# Editing a minibinder against LptE

The target is LptE from Oceanospirillaceae, a lipoprotein that helps assemble lipopolysaccharide in the bacterial outer membrane.

Target sequence: MFSSRLLSKTLVICLILLTSSCGWQLRGYHTGTLNISDLSLNTDKINHPQFSKVFKDTLASEYKIQISAQASVKTRIDRLSETKRVSSKDRAGDASEYEHTITLTITTELEQDSMTQSFISVQRQSYDQDNLLSSDMQERSAKRQAYQELTRQYASYLSKQLSK

Starting binder, 82 residues: GLEEIRKELEELAKESGKIAVKDKGENTLYLPMPNGDAPSVIYDNKEKAFYFVYYEDGKEEVKKFEDADDLIDFIKEVVAQQ

The two are predicted to dock like this:
């Protein structure tokens, strides 16, 4: 027979664990509102493993959506285009900021419907020709932020399509 | 500079099939990998040193190398783990 002290402590620990689980569902701050847990992803038309990685990671971490070949929601990335332009110069006339514009075109198949939509992200990158390491890290960050934003735009779009 | 290591990196790309080698600028090489990681090699002319930006367990890491052979050995290790 368990002592009343041990049983009481075990009960409190179990209650704490239960409330932690409920807190995950109630907060919503860190998860999406999508009604699916997986989707298939076809990237055959593009050669962009970096975008694909961020797309999958963002869906998994922020929306709890996993990529599965057997998923009923089918997605295909039709195009990912990237442009980069100088958006600011320093006093000497050298580039001090770049603007990245990244456009995603993606097709979603829901049961028998097929829908194609485009999304755009604009992100800025600091640049210093005398500090190439920092500039490289800033470019990586700007591109990652753009890929995450495009994924969030897609998730929002998909949520609207699923609620029809 | 980067010209010496570029040849060895291109050989590594051919032999392993696990990286590509892309010029990103005068002193920067990109090493895209199929898994979506894209490490960089950056040469700083003032310091006469390389910086290697890479990924370990999904976290971005930076390591400095003054010796090109040490850099190549480390890149081979990173590639082999993938």

The site is helical. On the target, Leu132, Leu133 and Met137 form a hydrophobic patch, flanked by acidic Asp136 and Glu139. Further along are Arg140, Ser141 and Arg144, while a separate stretch contributes Pro49, Gln50 and Lys53. The binder meets this surface with its strands and loops.

All structures and binding effects here are computed, not measured, and may be mistaken. Each round makes paired edits to the binder and compares the result with the best design so far.

## The hydrophobic patch and its borders

Round 1 changes lysine 24 to leucine and isoleucine 42 to valine. Predicted affinity is much lower, and no reliable bound structure emerges. In the starting design, Lys24 forms a salt bridge with the target's Glu139, and Ile42 rests against its Leu132, Leu133 and Asp136. Leucine cannot pair with a charge and valine fills less space, so either edit could be responsible.

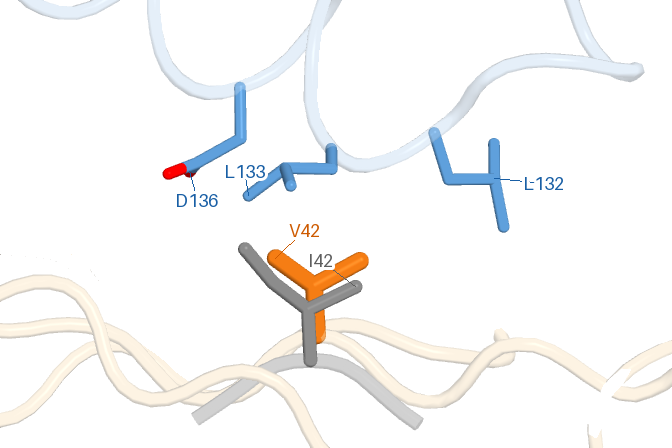
Isoleucine 42 to valine beside the target's Leu132, Leu133 and Asp136, with the old side chain gray, the new one orange and target residues blue. Dashes in these pictures mark polar contacts in a single prediction; the description keeps to bonds found in a majority of the models.

Round 2 tries isoleucine 42 to glutamate with glutamate 60 to arginine. The variant is predicted to bind far more weakly, and its position on the target is uncertain. Glu42 would put a negative charge against the target's leucines and Asp136. Glu60 only grazes the target's Met137, Arg140 and Arg144, but an arginine there would face like charges.

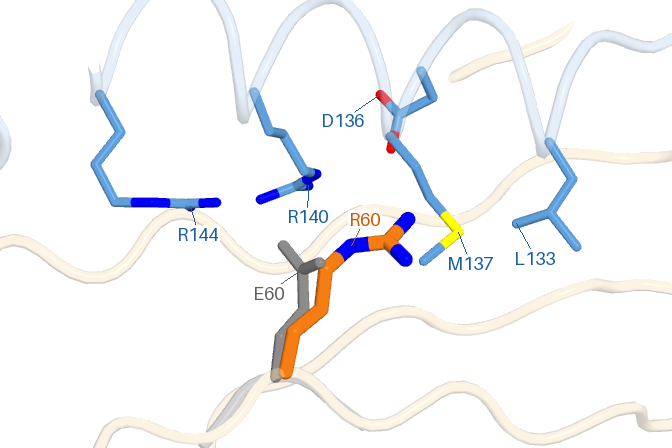
Glutamate 60 to arginine, overlaid on the earlier pose, near the target's Met137, Arg140 and Arg144.

In round 3, tyrosine 51 to phenylalanine and glutamate 60 to isoleucine score far below the starting design, again without a dependable pose. Tyr51 lies against the target's Leu133. Phenylalanine keeps the ring but lacks the hydroxyl, while Ile60 removes an acid near the target's arginines. Either loss may matter.

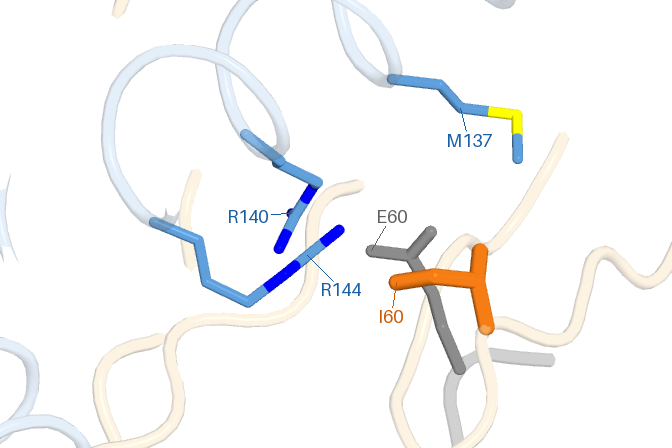
Glutamate 60 to isoleucine, overlaid on the earlier pose, with the target's Met137, Arg140 and Arg144.

## The loop facing Gln50 and Lys53

Round 4 pairs proline 32 to isoleucine with glutamate 60 to arginine, and is predicted to weaken binding greatly. The model cannot place the variant with confidence. Pro32 just brushes the target's Gln50, though its rigid ring may shape the loop. Arg60 recurs from round 2, which raises suspicion of charge repulsion without proving it.

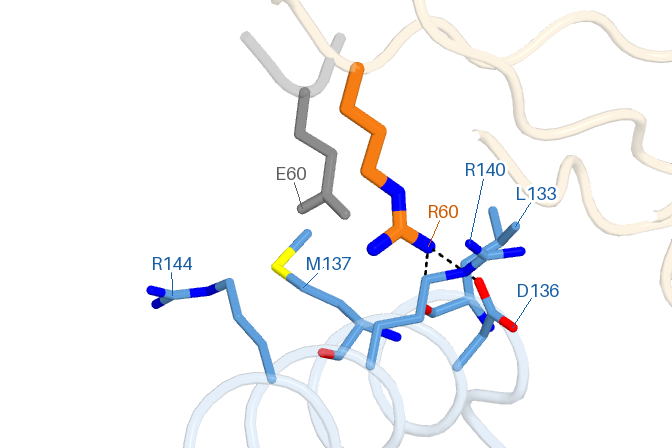
Glutamate 60 to arginine beside the target's Met137, Arg140 and Arg144.

For round 5, the edits are aspartate 37 to glycine and tyrosine 51 to glutamate. Predicted affinity is far lower, with no trustworthy pose. Glycine removes an acid that lightly touches the target's Lys53, and glutamate replaces the ring on its Leu133 with a charge. Both plausibly worsen the chemical match.

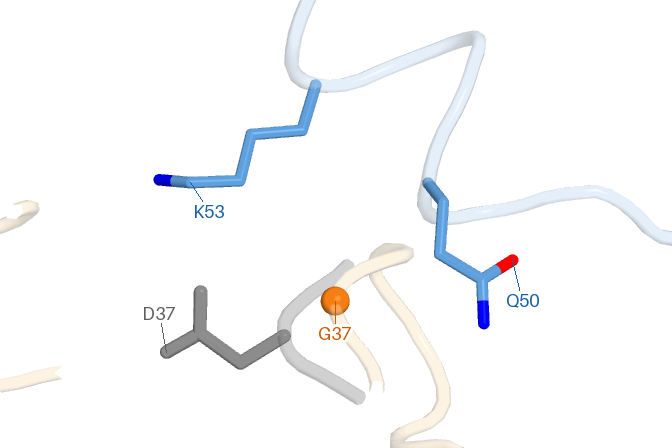
Aspartate 37 to glycine, overlaid on the earlier pose, near the target's Gln50 and Lys53.

## The strands facing Arg144 and Asp136

Round 6 changes alanine 49 to valine and tyrosine 55 to glutamate. This variant is predicted to bind more tightly, and it becomes the best design so far. Binder residue 49 has no lasting target contact in either form. Tyr55 hydrogen-bonds to the target's Arg140, whereas Glu55 forms a salt bridge with Arg144.

Other contacts shift too. The binder's Glu60 now pairs with Arg144, and its Asp37 with the target's Lys53, while its Ser40 and Val53 lose their hydrogen bond and packing, respectively, with Arg140. Better charge pairing is a likely explanation, although Val49 may contribute indirectly.

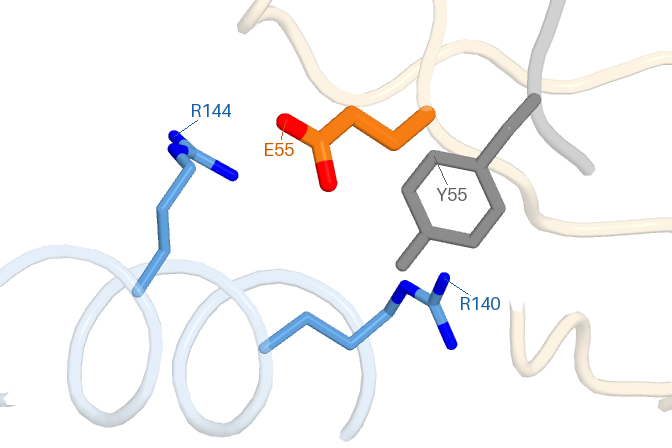
Tyrosine 55 to glutamate by the target's Arg140 and Arg144, with the old binder overlaid on the new pose.

With Val49 and Glu55 carried forward, round 7 tests tyrosine 51 to asparagine and glutamate 55 to arginine. Predicted affinity is much lower, and the pose is unresolved. Asparagine offers the target's Leu133 little hydrophobic surface, and Arg55 would repel Arg144 where glutamate attracts it.

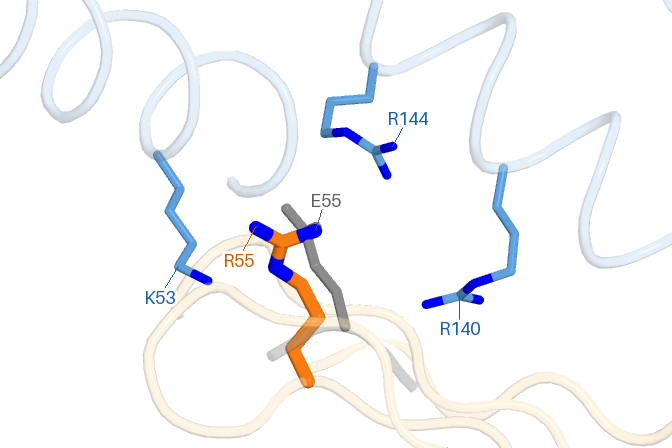
Glutamate 55 to arginine, overlaid on the earlier pose, with the target's Lys53, Arg140 and Arg144.

Round 8 combines alanine 20 to glutamate with threonine 28 to isoleucine. The pair is predicted to strengthen binding, so both edits join the best design so far. Residue 20 has no persistent target contact before or after. Thr28 only skims the target's Leu132 and Asp136, while the larger Ile28 packs against Asp136, and the binder's Ser40 regains its hydrogen bond to Arg140. A snugger fit may explain the gain, though neither edit is tested alone.

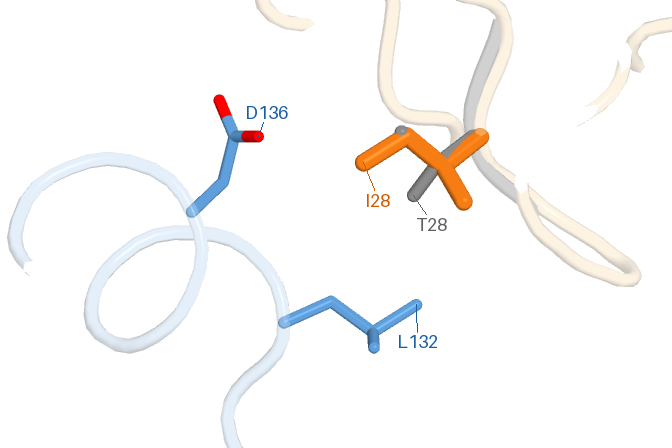
Threonine 28 to isoleucine beside the target's Leu132 and Asp136.

## The region around Arg140 and Arg144

In round 9, methionine 33 to glutamine and glycine 58 to threonine score far below the round 8 design. Met33 grazes the target's Pro49 and Gln50, and Gln33 grazes only Pro49. Residue 58 keeps its backbone hydrogen bond to the target's Arg144, but Ser40 loses its bond to Arg140. Threonine may strain a loop that suits flexible glycine.

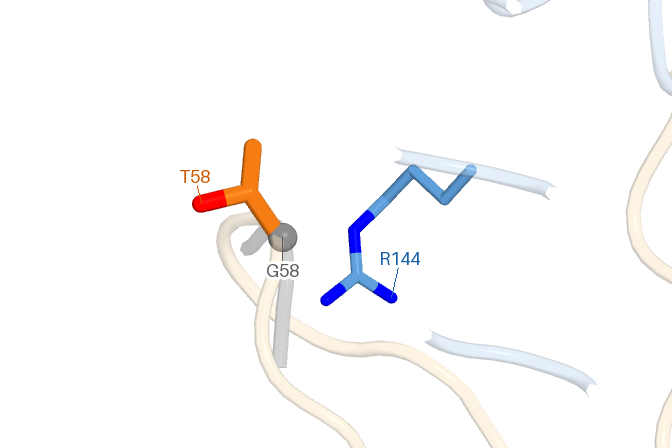
Glycine 58 to threonine next to the target's Arg144.

Round 10 introduces phenylalanine 52 to leucine and glutamate 61 to lysine. Predicted affinity is about the same, and the edits are not kept. Neither position holds a steady target contact. Elsewhere, the binder's Val53 gains packing on Met137 and its Glu55 pairs with the target's Lys53, while Glu60 loses its packing on Arg140 and its salt bridge to Arg144. These shifts may cancel out.

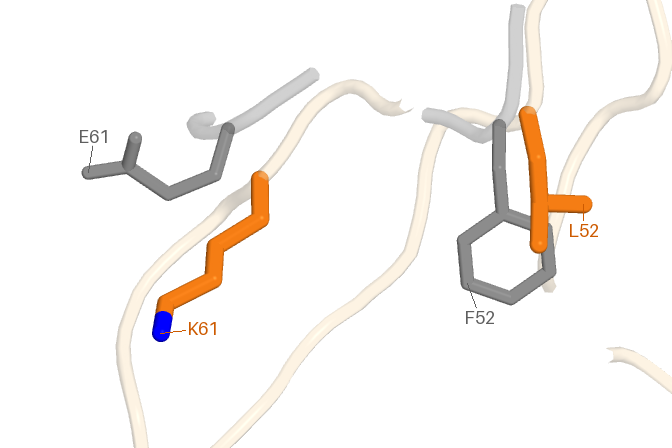
Phenylalanine 52 to leucine and glutamate 61 to lysine, with no target residue close enough to draw.

Round 11 changes valine 53 to isoleucine and glutamate 60 to methionine. The result is predicted to bind much more weakly. Ile53 presses on the target's Leu133 and Arg140, which valine only brushes. Met60 retains Glu60's packing against Met137 and Arg140, but loses the salt bridge to Arg144 and both the packing and the hydrogen bond with Ser141, the latter made to its backbone. Extra hydrophobic contact apparently cannot replace those interactions, though Ile53 might also crowd the interface.

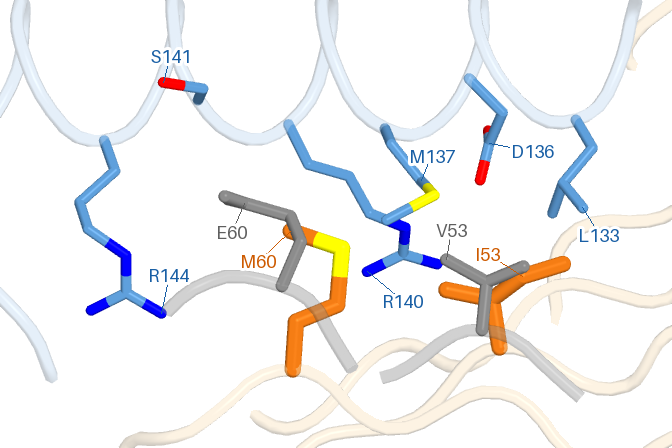
Glutamate 60 to methionine and valine 53 to isoleucine, with the target's Leu133, Met137, Arg140, Ser141 and Arg144.

Proline 34 to valine and glycine 58 to leucine, in round 12, are predicted to weaken binding. Residue 34 still grazes the target's Pro49, and residue 58 still bonds to Arg144 through its backbone, so the contacts do not explain the drop. Replacing proline or glycine may alter the loops' preferred shapes.

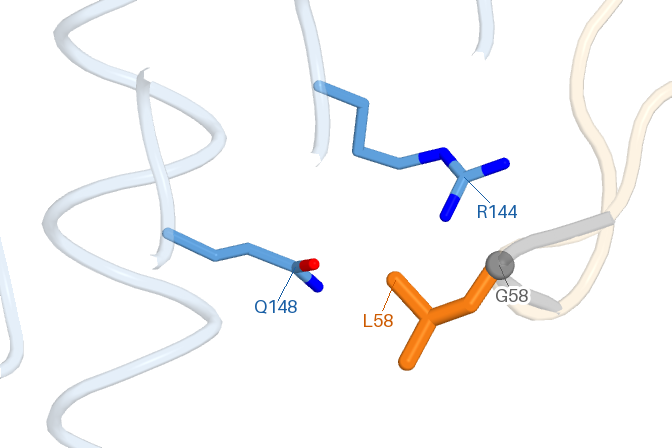
Glycine 58 to leucine near the target's Arg144 and Gln148.

Round 13 makes the edits asparagine 27 to valine and glutamate 60 to lysine. Predicted affinity is far lower, with no convincing placement of the binder. Asn27 has only a glancing contact with the target's Leu132. Lys60 seems the likelier cause, since it reverses the charge that pairs with Arg144.

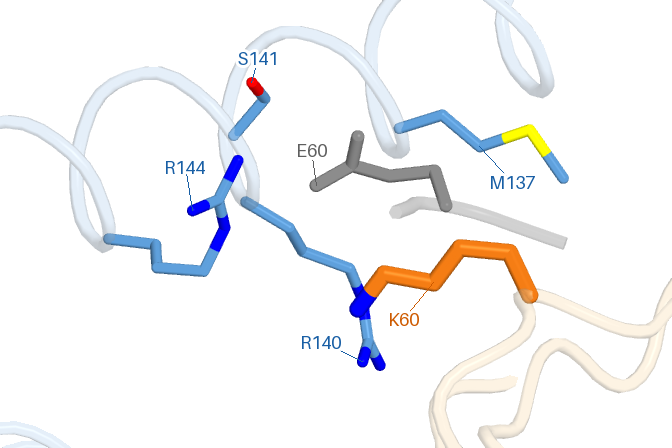
Glutamate 60 to lysine among the target's Met137, Arg140, Ser141 and Arg144.

## The middle of the site

Round 14 tries glycine 1 to serine and valine 53 to lysine, and scores far below the best design so far. No dependable complex is predicted. Gly1 has no regular target contact, but the binder's Val53 sits loosely among the target's Leu133, Asp136, Met137 and Arg140. Lysine would probably bury a long, charged side chain there, next to an arginine.

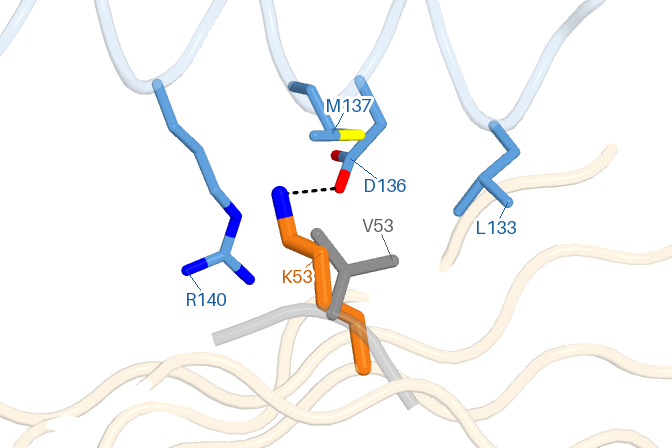
Valine 53 to lysine amid the target's Leu133, Asp136, Met137 and Arg140.

In round 15, serine 40 to glutamine comes with glutamate 55 to tyrosine. The variant is predicted to bind far more weakly, and its pose is uncertain. Ser40 hydrogen-bonds to the target's Asp136 and Arg140, in a space that may be too tight for glutamine. Restoring Tyr55 also removes the charge that pairs with Arg144.

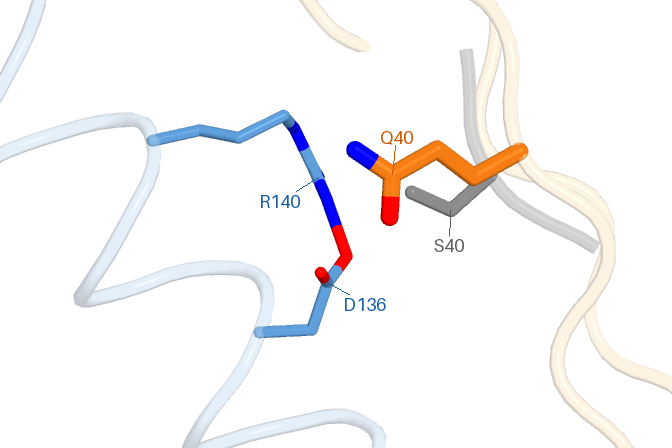
Serine 40 to glutamine beside the target's Asp136 and Arg140.

## The whole interface

The best design overall comes from round 8 and carries Glu20, Ile28, Val49 and Glu55. Its predicted affinity is much higher than the starting binder's, and its interface is modelled with confidence.

Final sequence: GLEEIRKELEELAKESGKIEVKDKGENILYLPMPNGDAPSVIYDNKEKVFYFVYEEDGKEEVKKFEDADDLIDFIKEVVAQQ

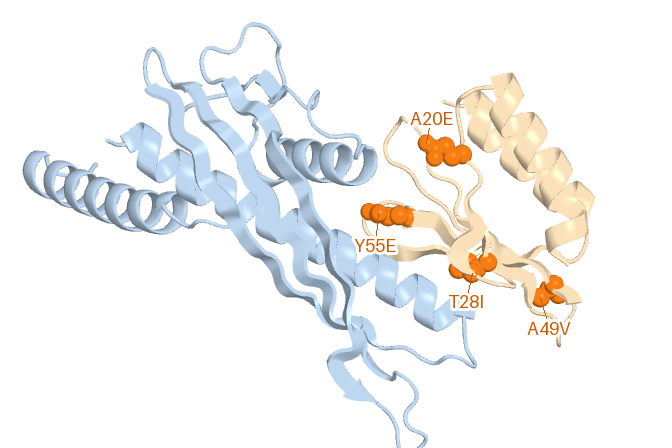
The final complex, with the target pale blue, the binder pale orange and side chains that differ from the start as orange spheres.

The predictions favor a hydrophobic core ringed by complementary charges. The binder's Ile42, Tyr51 and Val62 cover the target's leucine and methionine patch, with Ile28 against Asp136. Small, polar Ser40 links the target's Asp136 and Arg140. The binder's Glu55 and Glu60 meet Arg144, its Asp37 meets the target's Lys53, and its Lys24 meets Glu139. Ala38 and Gly58 add backbone hydrogen bonds to the target's Arg140 and Arg144, respectively.

Because the edits come in pairs, advice on any single position is an inference. The predictions favor keeping acids at binder positions 55 and 60, isoleucine at 42, tyrosine at 51, small residues at 40 and 53, and glycine at 58. They argue against positive charges facing the target's arginines, charges on its hydrophobic patch, and trading the acid at 60 for a hydrophobic side chain.